Client: The target is an SCP2 domain-containing protein from Desulfuromonadia.

Target sequence: MVEKIFATLEQHYQPGCVNEPVTFYFSIGAVKRTVFLQKDACRVELGRTVAEADCVCKMEENFFLKIWNDGYRPGLKDFLSGAIKSNDPQRLKLFLAAFGKGE

Starting nanobody: QVQLQESGGGLVQAGGSLRLSCAASGTSYKINIFGWYRQAPGKERELVAGIDSGGSTAYADSVKSRFTISRDNAKNTVYLQMNSLKPEDTAVYYCAALLKFYSPDLYWGQGTQVTVSS

Modelled complex:
């Protein structure tokens, strides 16, 4: 399920959500992906292809699917419990909006 | 190096109050989220309270209405006001922080002992 989401991610990108390039690293259970967002384009690479992504998001597959499929948005308790780990939770919000999952 | 230094722990009678402080130093990065956790002997560390940079808070049910978390962003400091203390609140209290743009992992303090006697 998560692999299929990232495999088709480029097709669903909404251009113009970022003014400058932004790099994400997602570690979702066994699924590892590096995503590059640019003003007009999105690119997805397998694994961790950059040393220091701008935003790192780590979580289990079922937690990501709650976000992606069910509209769940991580709250303060989720970060404090470790259900999701990220150095920039606001950039995760940007990511979701860039693929039509915004609020 | 980022360092979190807790203070304000000690021995207090049941029904009393304590105020914990935790200052973050060694970084120019803003702290996105502060958390207070506690660990009693033989138990797992548990979340007590958390606060984000915008002032939104979360509390464990066991401390809600008795404990208040607050922060001073200019000082990179978080506080925990603990009122109506019970013997069950006895634990080592840890400060933790999530640094904006730095790491997905929480940074942890060394802990401060709070002991509530009956």
């Amino acid at each position: 399920m998560v692999e299929k989401i990232f495999a088709t991610l480029e097709q669903h990108y909404q251009p113009g959500c970022v003014n400058e390039p932004v790099t994400f690293y997602f570690s979702i259970g066994a699924v590892k992906r590096t995503v590059f967002l640019q003003k007009d384009a999105c690119r997805v690479e397998l694994g961790r292809t950059v040393a220091e992504a701008d935003c790192v998001c780590k979580m289990e597959e079922n937690f990501f699917l709650k976000i992606w499929n069910d509209g769940y948005r991580p709250g303060l308790k989720d970060f404090l419990s470790g259900a999701i780990k990220s150095n920039d939770p606001q950039r995760l919000k940007l990511f979701l909006a860039a693929f039509g999952k915004g609020e | 190096q980022v360092q979190l230094q807790e203070s304000g722990g000690g021995l207090v009678q049941a029904g009393g109050s304590l105020r914990l402080s935790c200052a973050a130093s060694g970084t120019s990065y803003k702290i996105n989220i502060f958390g207070w956790y506690r660990q009693a002997p033989g138990k797992e560390r548990e979340l007590v309270a958390g606060i984000d940079s915008g002032g939104s808070t979360a509390y464990a049910d066991s401390v809600k209405s008795r404990f208040t978390i607050s922060r001073d962003n200019a000082k990179n400091t978080v506080y925990l006001q603990m009122n109506s203390l019970k013997p069950e609140d006895t634990a080592v209290y840890y400060c933790a922080a999530l640094l904006k743009f730095y790491s997905p992992d929480l940074y942890w303090g060394q802990g401060t002992q709070v002991t509530v006697s009956s």

Consultant: Every structure and outcome here is a computational prediction, not a laboratory measurement.

Client: Numbering each chain sequentially, what do the binder mutations D52Y, F101L and S103G do?

Consultant: Asp52 in CDR2 grazes target Leu76. In CDR3, Phe101 shares a backbone hydrogen bond with target Asn87 and rests against Asp88, while Ser103 brushes target Ser86 and Asn87. Predicted affinity decreases sharply. Tyr52 settles against target Leu76 and binder Lys100 gains bonds to target Asn87 and Asp88, but Leu101 loses steady contact, which may outweigh those gains.

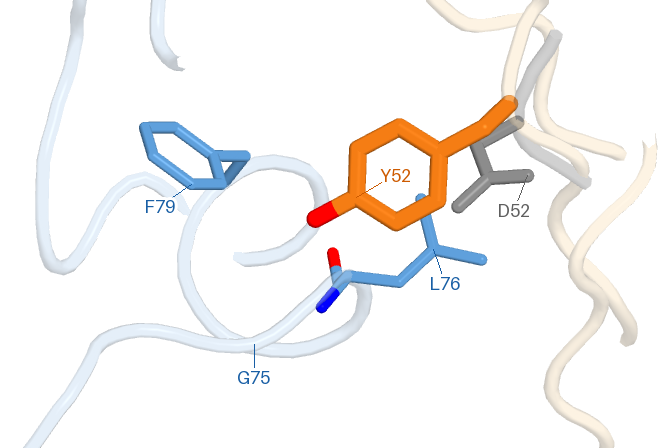
D52Y, with the old side chain gray, the new one orange and target Gly75, Leu76 and Phe79 blue. These views use one predicted model apiece and draw its polar contacts as dashes; the text follows the consensus of the predictions, so the two can differ.

Client: What about T57M, F101Y and S103L?

Consultant: These replace the same CDR3 pair, plus Thr57, which skims target Leu76. The mutant underperforms in silico. Tyr101 keeps a backbone bond to target Asn87 but leaves Asp88, and the greasier Met57 and Leu103 find no new packing.

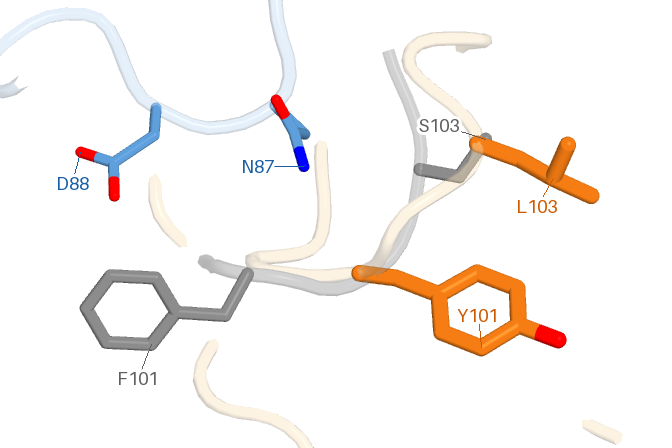
F101Y and S103L beside target Asn87 and Asp88.

Client: And S56N, F101N and S103N?

Consultant: That pair changes again, alongside Ser56, which grazes target Leu76. Predicted affinity increases, making this the parent sequence. Asn101 keeps a backbone bond to target Asn87, while binder Tyr102 and Pro104 reach target Glu52 and Lys58, respectively. The previous mutant has those contacts too, so perhaps small polar residues simply suit this polar edge better.

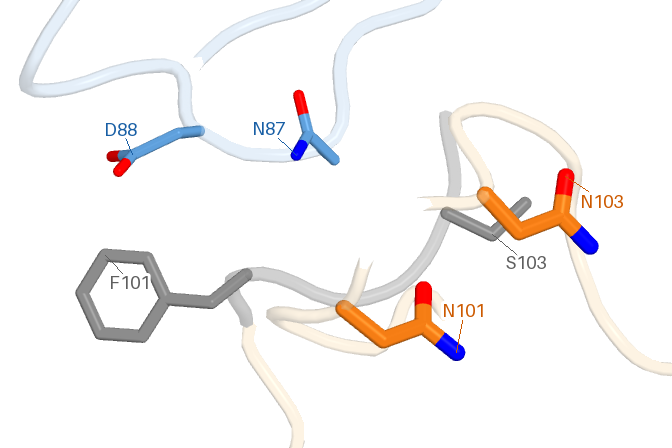
F101N and S103N near target Asn87 and Asp88.

Client: How do I33V and Y102R fare?

Consultant: Ile33 in CDR1 lies against target Leu76, Phe79 and Leu80, and Tyr102 against target Glu52. The mutant underperforms badly in silico. Val33 loses target Phe79, while Arg102 forms salt bridges with target Glu52 and Asp54. Such bridges may not repay the cost of shedding water, though neither mutation is isolated.

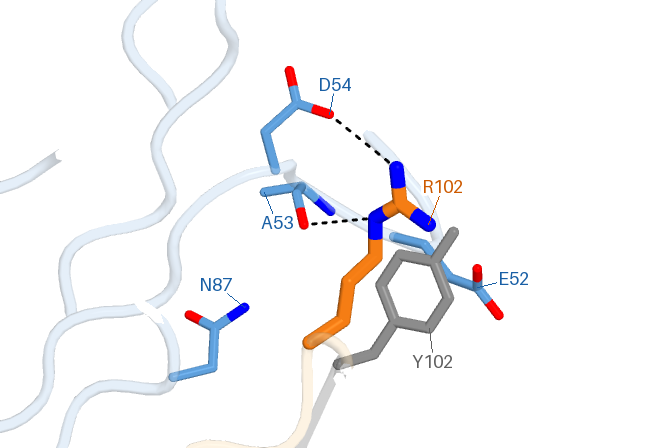
Y102R with target Glu52, Ala53, Asp54 and Asn87.

Client: What does P104W do?

Consultant: Pro104 in CDR3 sits against target Val56, Lys58, Lys85 and Ser86. Predicted affinity is about unchanged, so proline stays. Tryptophan adds target Tyr25, Ser27 and Cys57, but a wider footprint alone brings no evident benefit.

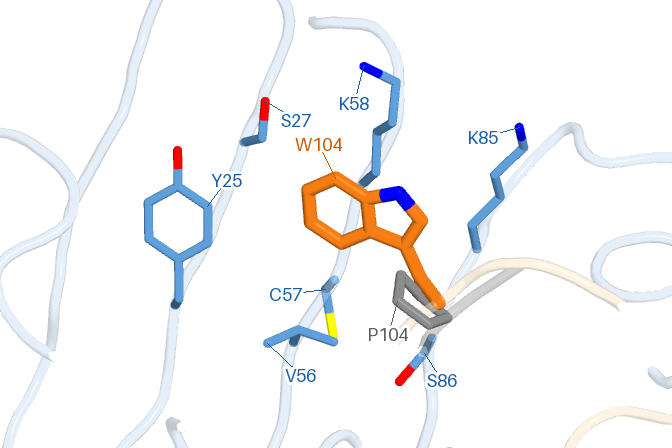
P104W among target Tyr25, Ser27, Val56, Lys58 and Lys85.

Client: And I33A with I51V?

Consultant: Ile33 covers the target's hydrophobic Leu76, Phe79 and Leu80, while Ile51 in CDR2 brushes that Leu76. This mutant outperforms in silico and becomes the parent sequence. Both new residues touch only lightly, and binder Leu47 gains target Lys77 as binder Ala58 leaves target Leu76. Smaller side chains may let the surfaces settle differently.

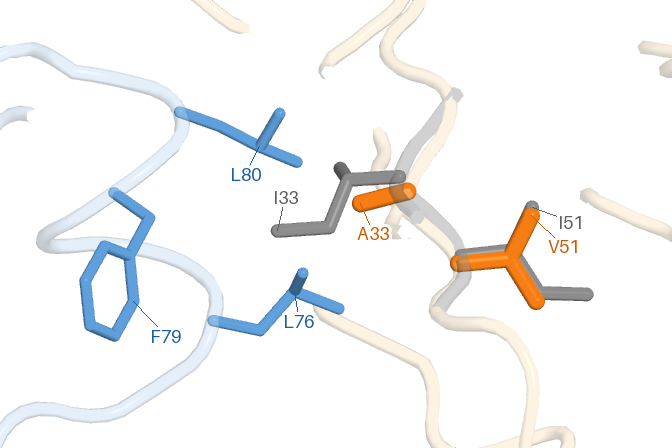
I33A and I51V facing target Leu76, Phe79 and Leu80.

Client: What happens with N32T, P104I and L106Y?

Consultant: Asn32 in CDR1 hydrogen-bonds to target Asn87's backbone, Pro104 occupies the patch around target Val56, and Leu106 grazes target Leu80. Predicted affinity decreases steeply. Ile104 keeps proline's partners and Tyr106 bonds to the target backbone, but Thr32 loses its hydrogen bond. Binder Asp105 also loses its salt bridge with target Lys85, a plausible cost.

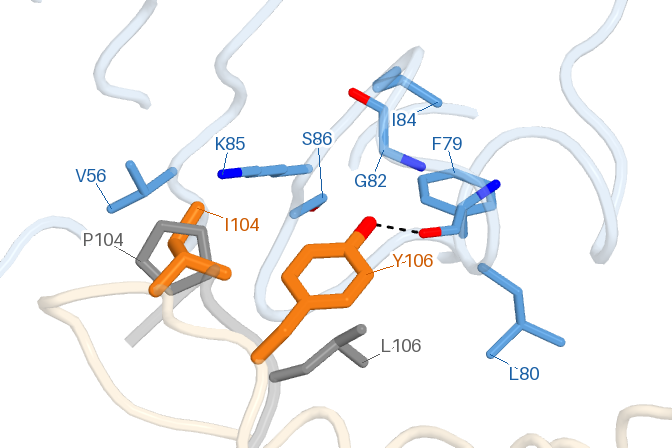
P104I and L106Y near target Val56, Phe79, Leu80, Gly82 and Lys85.

Client: How about N32Y, D52L and K100G?

Consultant: Asn32 bonds to target Asn87, Asp52 skims target Leu76, and Lys100 in CDR3 now pairs with target Asp88. The result is a large decrease in predicted affinity. Tyr32 meets target Pro89 and Leu52 meets target Leu76, but glycine removes the salt bridge and may loosen the loop.

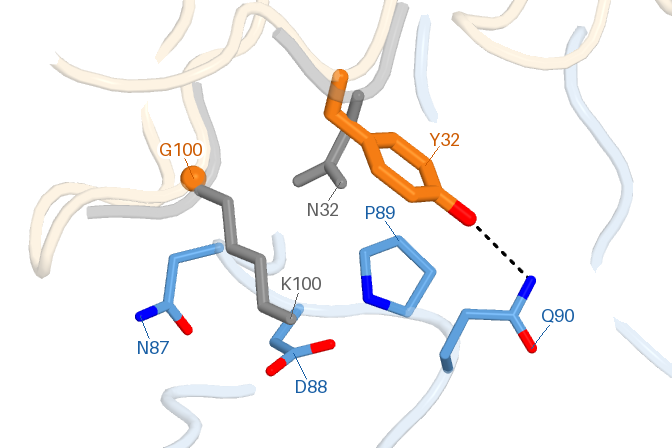
N32Y and K100G beside target Asn87, Asp88, Pro89 and Gln90.

Client: And P104L alone?

Consultant: Pro104 still contacts target Val56, Lys58, Lys85 and Ser86. In silico, the mutant underperforms by a wide margin. Leucine retains those partners and reaches target Asn87, but binder Asn101 loses its bond there. Since tryptophan is tolerated in an earlier parent sequence, leucine's particular shape may be what disturbs the loop.

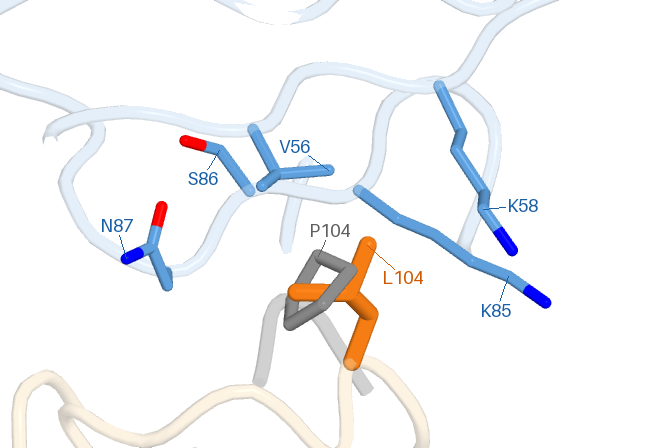
P104L among target Val56, Lys58, Lys85, Ser86 and Asn87.

Client: What follows from N56S, K100D and N101R?

Consultant: Asn56 brushes target Leu76, Lys100 pairs with target Asp88, and Asn101's backbone bonds to target Asn87. Predicted affinity decreases greatly. Arg101 preserves the backbone bond, but Asp100 forfeits the salt bridge, and its negative charge may repel target Asp88.

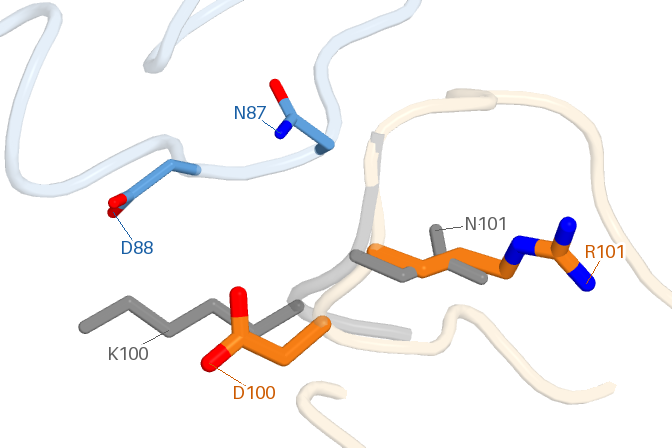
K100D and N101R near target Asn87 and Asp88.

Client: What about Y59F, Y102F and D105P?

Consultant: Tyr59 in CDR2 bonds through its backbone to target Lys77, Tyr102 leans on target Glu52, and Asp105 pairs with target Lys85. The mutant underperforms severely in silico. The binder shifts, taking Phe102 to target Ser86 and Pro89, and the bonds to target Asn87 and Lys85 disappear. Proline, uncharged and restrictive, may be reshaping CDR3.

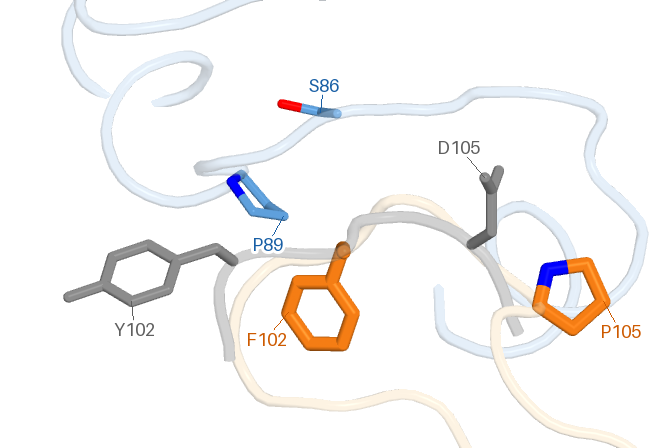
Y102F and D105P near target Ser86 and Pro89, with the old binder overlaid on the new pose.

Client: How does A58Y compare?

Consultant: Ala58 in CDR2 rests against target Lys77. Predicted affinity holds roughly level, and alanine stays. Tyrosine adds target Leu76, but binder Tyr59 loses its backbone bond, so the effects may cancel.

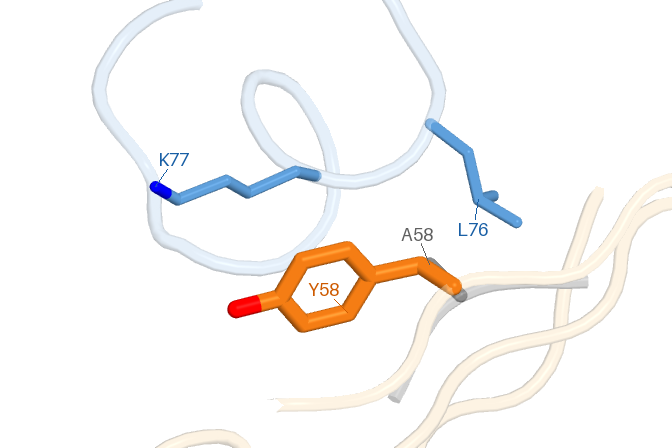
A58Y beside target Leu76 and Lys77.

Client: And Y59F by itself?

Consultant: Tyr59 supplies that backbone bond to target Lys77. The mutant performs much like the parent sequence in silico and is not kept. Phe59 makes the same bond, which needs no hydroxyl. The earlier triple mutant's decline therefore probably involves its CDR3 mutations.

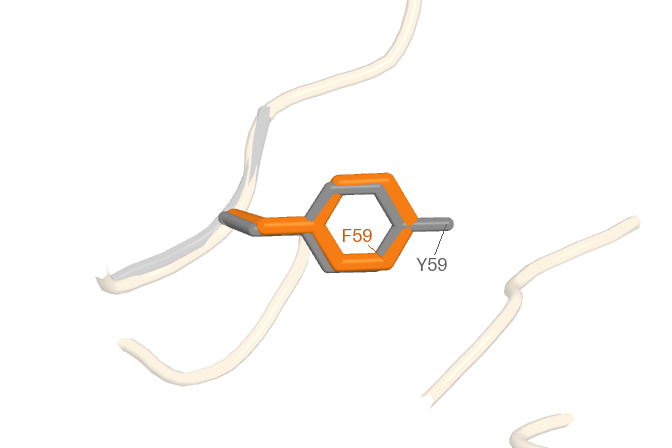
Y59F, with no target residue close enough to draw.

Client: What does N32L do?

Consultant: Asn32 hydrogen-bonds to the backbone of target Asn87. Predicted affinity increases, and Leu32 joins the parent sequence. It gives up the bond and merely brushes target Asn87 and Pro89, so the contacts do not explain the gain.

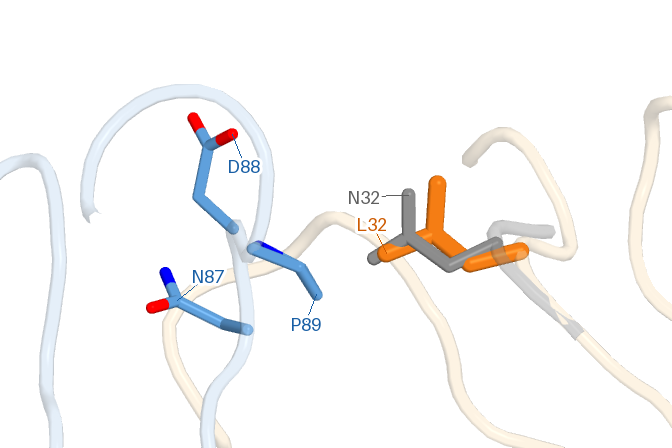
N32L near target Asn87, Asp88 and Pro89.

Client: And L99V with K100R?

Consultant: In this parent sequence, Leu99 and Lys100 only graze target Asn87, the lysine also skimming target Asp88. There is little change in predicted affinity, so neither mutation is kept. Arg100 forms a salt bridge with target Asp88 but approaches target Arg91, whose like charge may offset it.

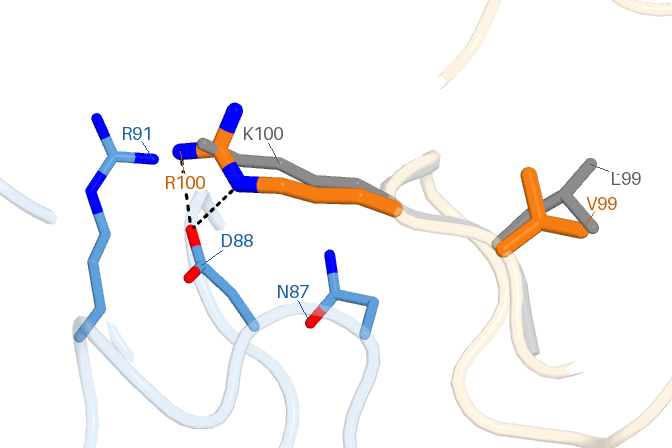
L99V and K100R with target Asn87, Asp88 and Arg91.

Client: How do G35D, D52N and K100H fare?

Consultant: All three original residues touch lightly: Gly35 at target Leu80, Asp52 at target Leu76, and Lys100 at target Asn87 and Asp88. Predicted affinity decreases sharply. No reliable arrangement of the complex emerges, so a penalty for placing Asp35's charge beside a leucine is only a guess.

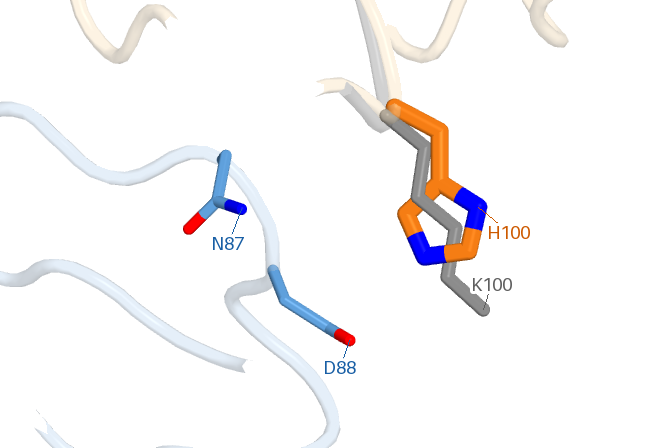
K100H near target Asn87 and Asp88, with the mutant overlaid on the earlier design's pose.

Client: What about T57W, A58M and N101L?

Consultant: Thr57 skims target Leu76, Ala58 meets target Lys77, and Asn101 bonds to target Asn87. This mutant underperforms in silico. Trp57 adds little and Leu101 keeps the backbone bond. Met58 gains target Leu76 while binder Tyr59 loses its bond, as with A58Y, suggesting that bulk here displaces the neighboring backbone. That alone cannot explain the decrease, since A58Y is neutral.

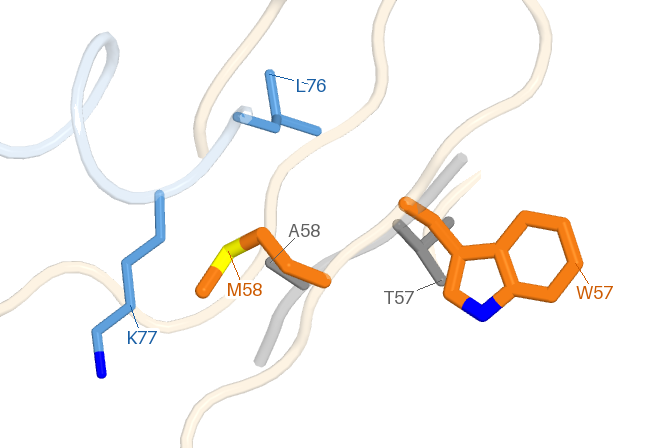
T57W and A58M beside target Leu76 and Lys77.

Client: Which sequence is best overall?

Consultant: The one carrying N32L, I33A, I51V, S56N, F101N and S103N, which far outperforms the start in silico: QVQLQESGGGLVQAGGSLRLSCAASGTSYKILAFGWYRQAPGKERELVAGVDSGGNTAYADSVKSRFTISRDNAKNTVYLQMNSLKPEDTAVYYCAALLKNYNPDLYWGQGTQVTVSS

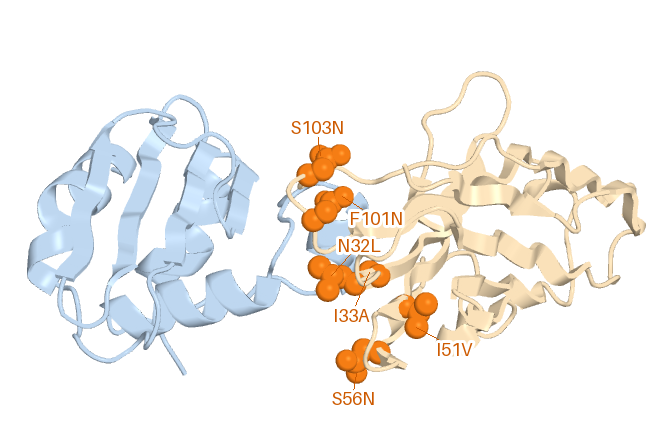
The whole final complex, with the target pale blue, the binder pale orange and side chains differing from the start as orange spheres.

Client: So what does this target want from a binder?

Consultant: The predictions favor aromatic and aliphatic framework residues, Tyr37 and Leu47, against target Leu80, with the tyrosine also hydrogen-bonding to its backbone. Target Lys77 is held by binder Leu47, a small Ala58 and the backbone of residue 59, where tyrosine or phenylalanine serves.

In CDR3, they favor a backbone bond from residue 101 to target Asn87, Tyr102 against target Glu52, Pro104 on the patch around target Val56, and acidic Asp105 opposite target Lys85. Leucine is preferred at binder position 32. Asparagines at 56, 101 and 103 help as a group, as do smaller residues at 33 and 51.

They disfavor leucine at binder position 104 and, less certainly because those mutations come in combinations, losing the positive charge at 100, replacing Asp52 or Tyr102, or breaking Asp105's salt bridge. Adding bulk for extra contacts does not by itself raise predicted affinity.